Review of a nanobody against a Chloroflexota DUF5678 protein

The starting design was a nanobody (VHH) that sat across both ends of its target's chain, using all three CDRs and part of the framework. The target was a DUF5678 domain-containing protein from Chloroflexota, or possibly one domain of it. All structures and binding outcomes here are computational estimates, not measurements.

Target sequence: MTDVMAMYKDKATRQAFISKGLEIYNSLKAQLEPAHNGEIVAIEPNSGDHVVGKTLGKADKAMFQKHPDTWVLFVRIGQPDANIPLKTW

Starting design: QVQLVESGGGLVQAGGSLRLSCAASGSIDDIFAMGWYRQAPGKQRELVAVISSSGRTKYADSVEGRSTISSDNAKNTVYLQLSSLKPEDTAVYYCNAGAFLSLRSGDEYDYWGQGTQVTVSS

Folding the sequences together gives this model.
């Protein structure tokens, strides 16, 4: 699975992407928590778009329709330390 | 924690087919992708195929057109169908899963099965 992450050659660039996505998460927090705790929010940090899915796969599929082939931050609602940047693919 | 159990390996004639299975158990809700790697003697481990939690797939060039990865979400099982097998496909095939629980460092993204031997005779 490290191949899925290989686009981030630079740790600082990866962390900047995650931080930007988490800023957007924090701006959405009141509408996400606690109502959607345990669900997944997909956030595209450049546009600020987001999608909530009951599972990772559902959030990924829905975000792909809007932003195909794009890096997206996936965050577990209620546990934002549990996050991963993945390409919608 | 995620456990992965492979099955379906064995000896097959060149031109033949095999289906490998990988059953996942444990903290499976956090899996974002599953896939197959292989390692031949004296070579580095290489990607064969990967399927995402949304069902999208990628294949190594060496197996594209001769392999299909699929999932059965009800059984938490991923399959790799190999066809038109060649002696150079001989390797140990490892199931691999990436999960949220390993997001704190790159090395901790991955869970591995014990491997299943595929041997293709001419």
């Amino acid at each position: 699975m490290t191949d899925v992450m290989a686009m981030y050659k630079d740790k600082a660039t990866r962390q900047a992407f995650i931080s930007k996505g988490l800023e957007i998460y924090n701006s959405l927090k009141a509408q996400l928590e606690p109502a959607h705790n345990g669900e997944i929010v997909a956030i595209e940090p450049n546009s600020g778009d987001h999608v909530v899915g009951k599972t990772l796969g559902k959030a990924d599929k829905a975000m792909f329709q809007k932003h195909p082939d794009t890096w997206v931050l996936f965050v577990r609602i209620g546990q934002p330390d549990a996050n991963i940047p993945l390409k919608t693919w | 924690q995620v456990q992965l159990v492979e099955s379906g390996g064995g000896l097959v004639q060149a031109g033949g087919s095999l289906r490998l299975s990988c059953a996942a158990s444990g903290s499976i809700d956090d899996i974002f992708a599953m896939g197959w790697y292989r390692q031949a003697p004296g070579k580095q481990r290489e990607l064969v195929a990967v399927i995402s939690s949304s069902g999208r797939t990628k294949y190594a060039d060496s197996v594209e057109g001769r392999s299909t990865i699929s999932s059965d979400n009800a059984k938490n099982t991923v399959y790799l169908q190999l066809s038109s097998l060649k002696p150079e496909d001989t390797a140990v095939y490892y199931c691999n899963a990436g999960a949220f629980l390993s997001l704190r460092s790159g090395d901790e993204y991955d869970y591995w099965g014990q491997g299943t031997q595929v041997t293709v005779s001419s």

Numbering is sequential along each chain and follows no antibody scheme. Binder A33, Y37, V50 and N96 surrounded the target's first residue, M1, while binder V50, S52, R56 and K58 met its last, W89. Binder F32 and F100 covered a hydrophobic patch around target L56 and I84. Binder D30 formed a salt bridge with target R76, and binder S54 hydrogen-bonded to target D60.

Once D110→E was made in trial 1, the predicted interaction stayed level with the start. In CDR3, aspartate had only grazed target M1 and T2, whereas the longer glutamate packed against both and hydrogen-bonded to them. These contacts brought no evident benefit, and D110 stayed.

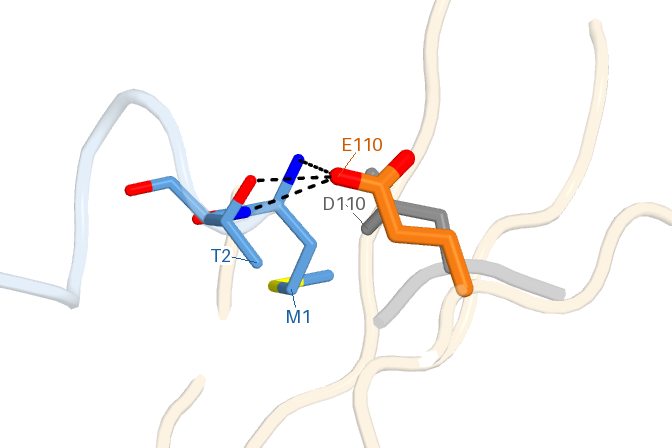
D110→E beside target M1 and T2, with the old side chain gray, the new one orange and target residues blue. The close-ups each come from a single predicted structure, whose polar contacts are dashed; the text counts only contacts that most of the models share.

In trial 2, the effect of G35→A on predicted binding was neutral. This CDR1 glycine had brushed target M1. Alanine made no lasting contact, and binder V50 lost its packing against that methionine. A methyl group seemed tolerable, but it was not kept.

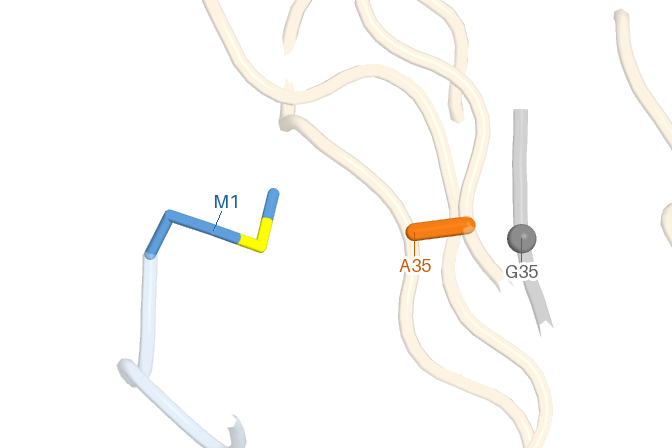
G35→A near target M1.

For the D29→N/I31→Q/A33→G variant of trial 3, predicted binding weakened. These CDR1 residues had, respectively, skimmed target R76, skimmed target L56 and packed against target M1. The variant could not be placed reliably. Losing the alanine methyl may have mattered, but no mutation was tested alone.

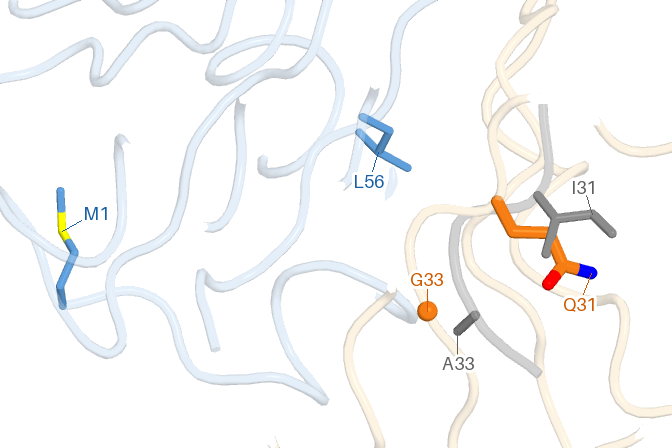
A33→G and I31→Q with target M1 and L56.

Once R56→L was made in trial 4, the modelled interaction was severely undermined. The CDR2 arginine had lain against target F64 and W89 and hydrogen-bonded to the latter's backbone. Leucine lacks both that reach and a side-chain donor, a plausible cause, although the variant's position was uncertain.

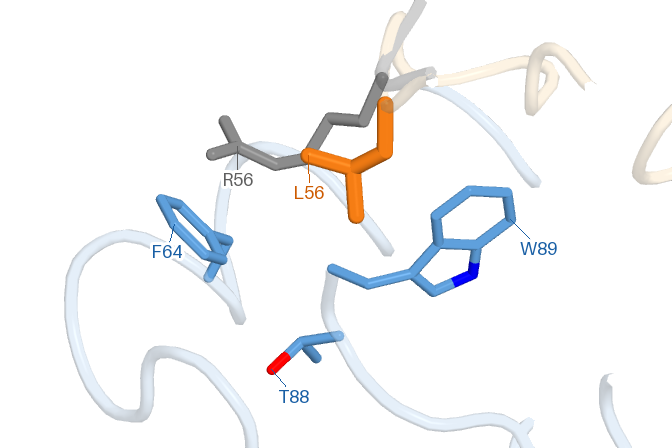
R56→L laid onto the earlier design's pose, with target F64, T88 and W89.

The effect of G35→E/V50→R in trial 5 was a large reduction in predicted binding. V50 in CDR2 had packed against both target M1 and W89. No dependable pose emerged, but two larger, charged side chains probably suited those nonpolar surroundings poorly.

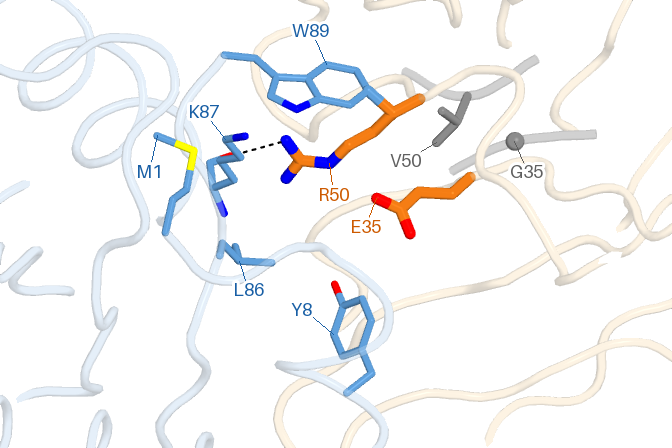
V50→R and G35→E with target M1, Y8, L86, K87 and W89.

For the R56→K variant of trial 6, computed binding strength shrank, and the binding geometry was unresolved. Lysine kept the positive charge, which suggested that arginine's flat, hydrogen-bonding guanidinium group offered target F64 and W89 more than charge alone.

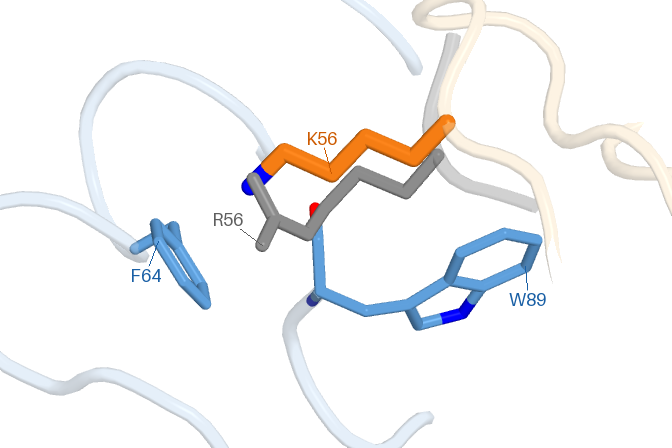
R56→K beside target F64 and W89.

Once I51→Q/F100→E was made in trial 7, the predicted interaction was preserved. Binder position 51 in CDR2 went from no contact to grazing target W89, while position 100 in CDR3 traded packing against target I40, L56 and I84 for a faint touch on I84. The binder shifted and its Y109 met target Y8, perhaps compensating. The start remained the best design so far.

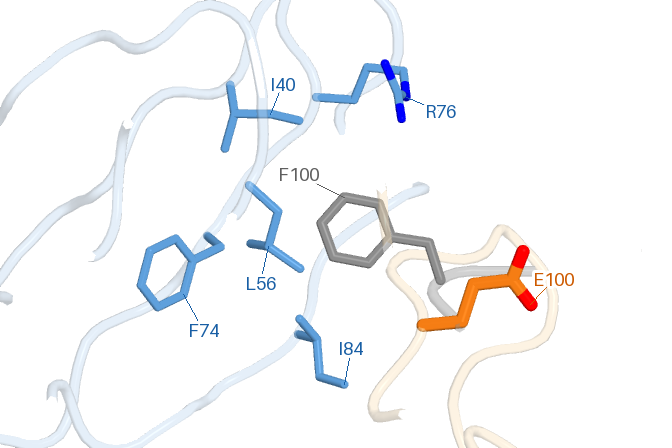
F100→E with target I40, L56, F74, R76 and I84.

In trial 8, the effect of K58→A on predicted binding was a steep reduction. The CDR2 lysine had rested against target W89. The variant had no trustworthy pose, but alanine was probably too short to cover the indole ring as lysine's methylene groups could.

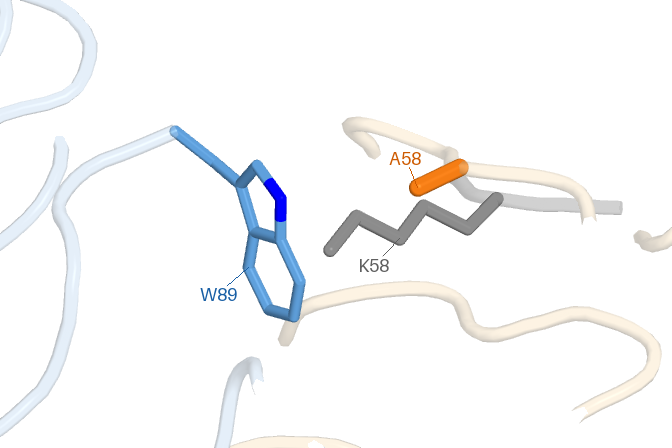
K58→A beside target W89.

For the L103→Q variant of trial 9, predicted binding strength grew. The CDR3 leucine had made no stable contact, and glutamine only brushed target D81. However, binder S105 and G106 gained hydrogen bonds to target N83, as did the backbone of binder D29 to target R76. A polar residue may have helped the loop settle against the target. The mutation was carried forward.

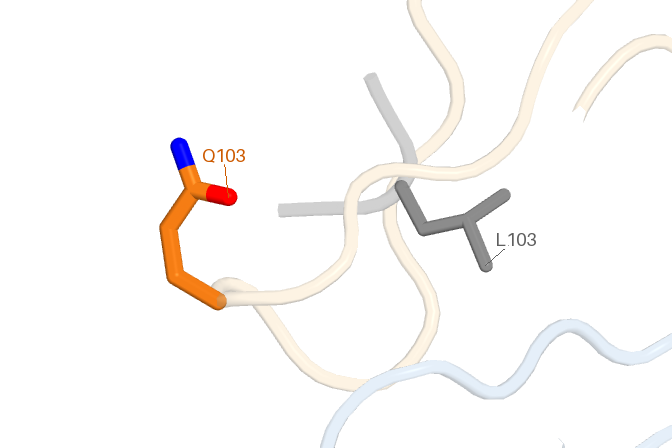
L103→Q, with the old binder laid onto the new pose.

Once S52→R/F100→I/R104→S was added in trial 10, the modelled interaction was strengthened. In CDR2, arginine kept serine's contact with target W89 and added packing against target M5, a salt bridge to target D60 and a hydrogen bond to the backbone of target K87. In CDR3, I100 kept phenylalanine's partners, target L56, A82, N83 and I84, while S104 gave up a marginal contact with target D81. The arginine looked the likeliest contributor, though this trial could not separate them. All three were kept.

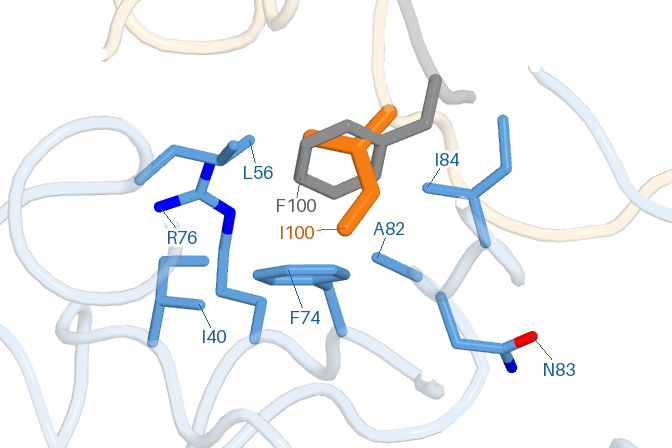
F100→I among target I40, L56, A82, N83 and I84.

The effect of L101→G in trial 11, judged against the best design so far, was an improvement in predicted binding. Both residues only skirted target D81, A82 and N83, so direct contacts did not explain it. Binder D29 regained its backbone bond to target R76, lost in the previous trial, and binder S54 lost its bond to target D60. Glycine, which may have eased the CDR3 backbone, was carried forward.

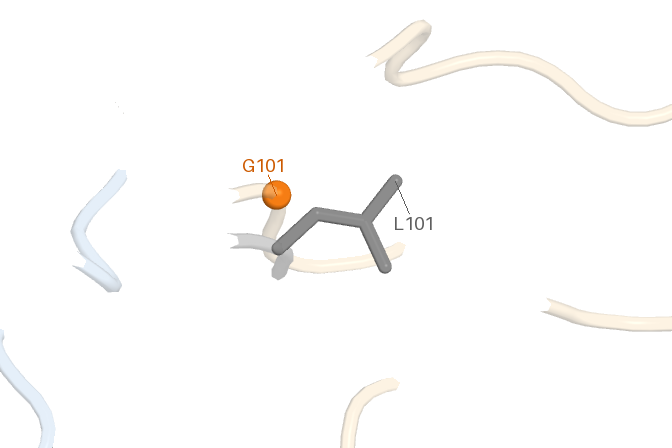
L101→G, with no target residue close enough to draw.

For the S54→R variant of trial 12, predicted binding fell sharply. The CDR2 serine had sat against target D60 and K61. Arginine added a salt bridge to that aspartate and reached target F64 and W89, but binder V50 lost its packing against target W89, and binder S53 its hydrogen bond to target G57. The bulkier residue may have displaced its neighbours.

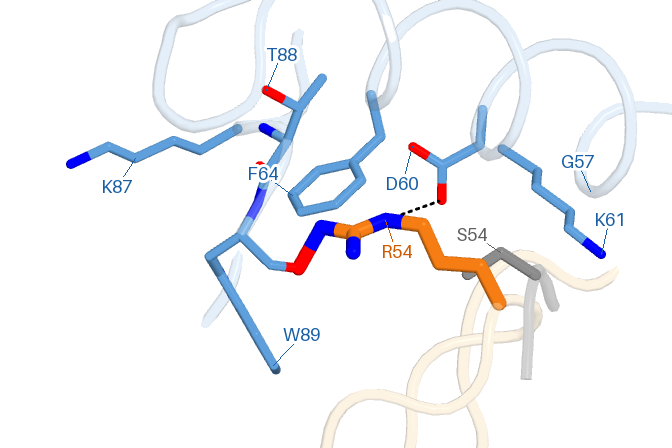
S54→R with target G57, D60, K61, F64 and W89.

Once R52→A/Q103→L/S104→T was made in trial 13, the computed interaction was greatly weakened. Alanine still touched target W89 but lost the bonds to target D60 and K87. Binder Q103 had by now packed against target I18 and hydrogen-bonded to target D81 and N83, and leucine kept only glancing contact. Binder position 104 offered little either way. The lost polar bonds were a likely cause.

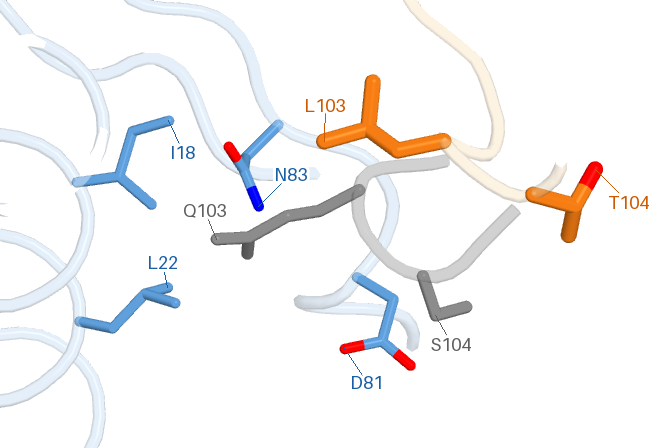
Q103→L and S104→T with target I18, L22, D81 and N83.

In trial 14, the effect of G35→R/R56→G on predicted binding was a reduction. Binder R35 formed a salt bridge with target D3, but G56 gave up the hold on target F64 and W89. The pose shifted, and binder Y37 lost its bond to target M1. The new ion pair apparently could not cover those losses.

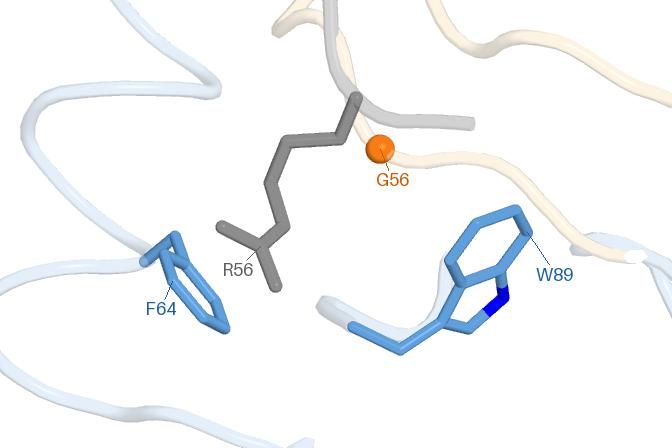
R56→G beside target F64 and W89.

For the I100→P variant of trial 15, expected binding strength shrank greatly. Of isoleucine's partners, target L56, A82, N83 and I84, proline kept only the last, and the backbone bond between binder Q103 and target D81 disappeared. Since a variant with glutamate here had been tolerated, proline's backbone constraint may have mattered beyond the lost packing.

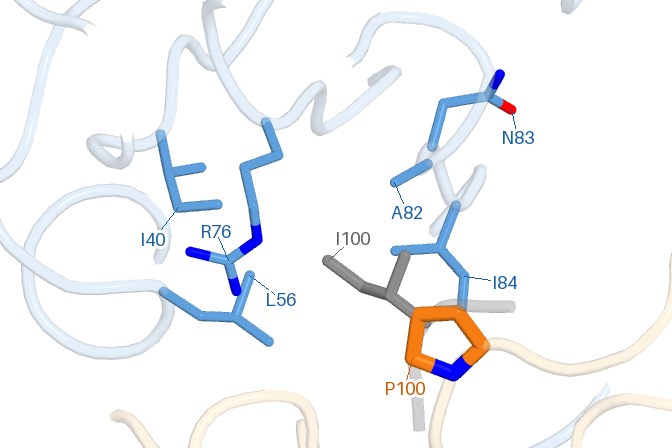
I100→P with target I40, L56, A82, N83 and I84.

Once K58→V was made in trial 16, the predicted interaction was undermined. Valine still packed against target W89 and added target V4, but binder S53 and Q103 lost hydrogen bonds to target G57 and D81, respectively. As with alanine, a shorter side chain seemed an incomplete substitute for lysine.

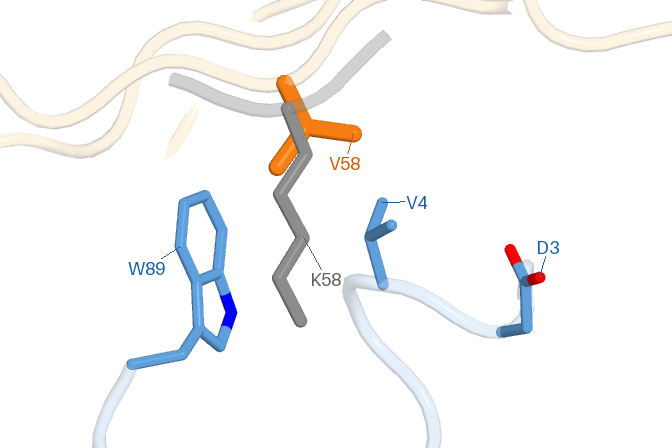
K58→V with target D3, V4 and W89.

The effect of F32→Y/G35→F on predicted binding in trial 17 was neutral. In CDR1, tyrosine kept contact with target L56, I84 and L86 but not V4, and F35 found no steady partner. The binder shifted, its L47 meeting target M1 as its Y37 lost the bond there, possibly an even exchange. Neither mutation was kept.

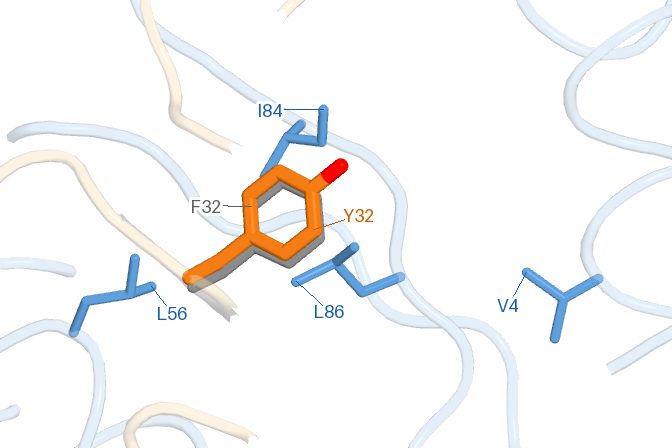
F32→Y with target V4, L56, I84 and L86.

For the R52→A variant of trial 18, predicted binding dropped steeply. Packing against target W89 survived, but the salt bridge to target D60 and the bond to the backbone of target K87 did not. This isolated the arginine's importance and suggested that its removal alone could account for trial 13.

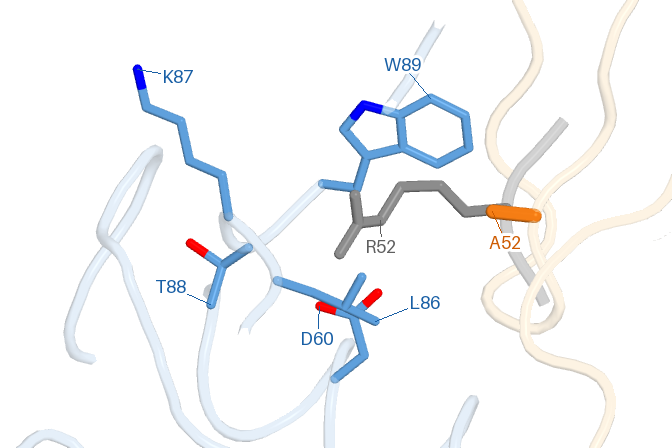
R52→A with target D60, L86, K87, T88 and W89.

Once D107→G/Y109→K was made in trial 19, the predicted interaction was strengthened. In CDR3, position 107 had no regular contact before or after, and position 109 exchanged packing against target I84 for a light touch on target T2. Hydrogen bonds appeared elsewhere, from binder Q103 to target R14 and D81 and from binder S54 to target D60. The benefit was probably indirect and could not be assigned to either mutation. Both were kept.

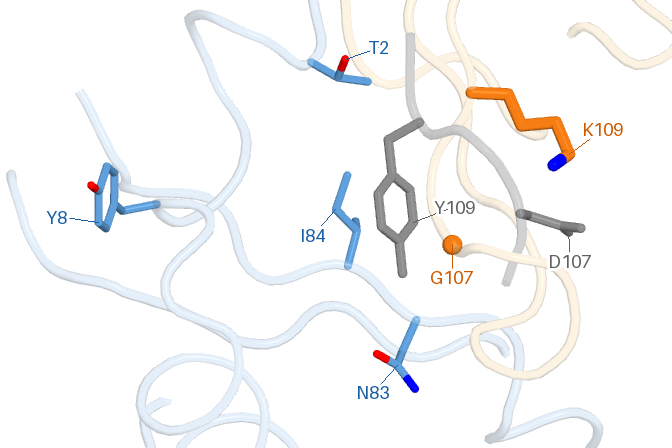
Y109→K and D107→G with target T2, Y8, N83 and I84.

The best design overall carried S52→R/F100→I/L101→G/L103→Q/R104→S/D107→G/Y109→K. It was predicted to bind far better than the start, with a confidently modelled interface.

Final design: QVQLVESGGGLVQAGGSLRLSCAASGSIDDIFAMGWYRQAPGKQRELVAVIRSSGRTKYADSVEGRSTISSDNAKNTVYLQLSSLKPEDTAVYYCNAGAIGSQSSGGEKDYWGQGTQVTVSS

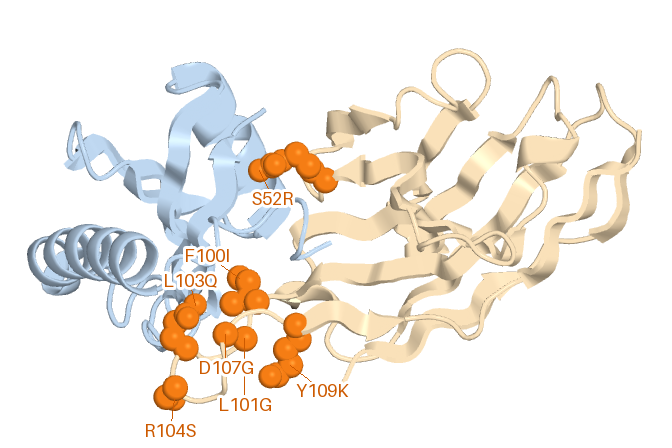
The final complex, with the target pale blue, the binder pale orange and side chains that differ from the start as orange spheres.

The predictions favored a binder that held both ends of the target. Around target W89, the best-supported needs were long, basic CDR2 side chains: R52 reaching target D60 and K87, R56 lying against target F64, and K58 against the tryptophan. Binder A33, Y37, V50, N96 and D110 enclosed target M1, though their individual roles were less well tested. Between the ends, binder F32 and I100 covered target L56 and I84, with some tolerance for substitution. In CDR3, the predictions favored glycine at 101 and polar residues facing target R14, D81 and N83, notably Q103, accompanied by S104 and E108.

The predictions argued against shortening binder positions 52, 56 or 58, replacing the small S54 with arginine, putting proline at 100, or charging 35 and 50 together. Extra contacts at a mutated residue were a poor guide on their own, and the favored changes often coincided with new hydrogen bonds elsewhere in the interface.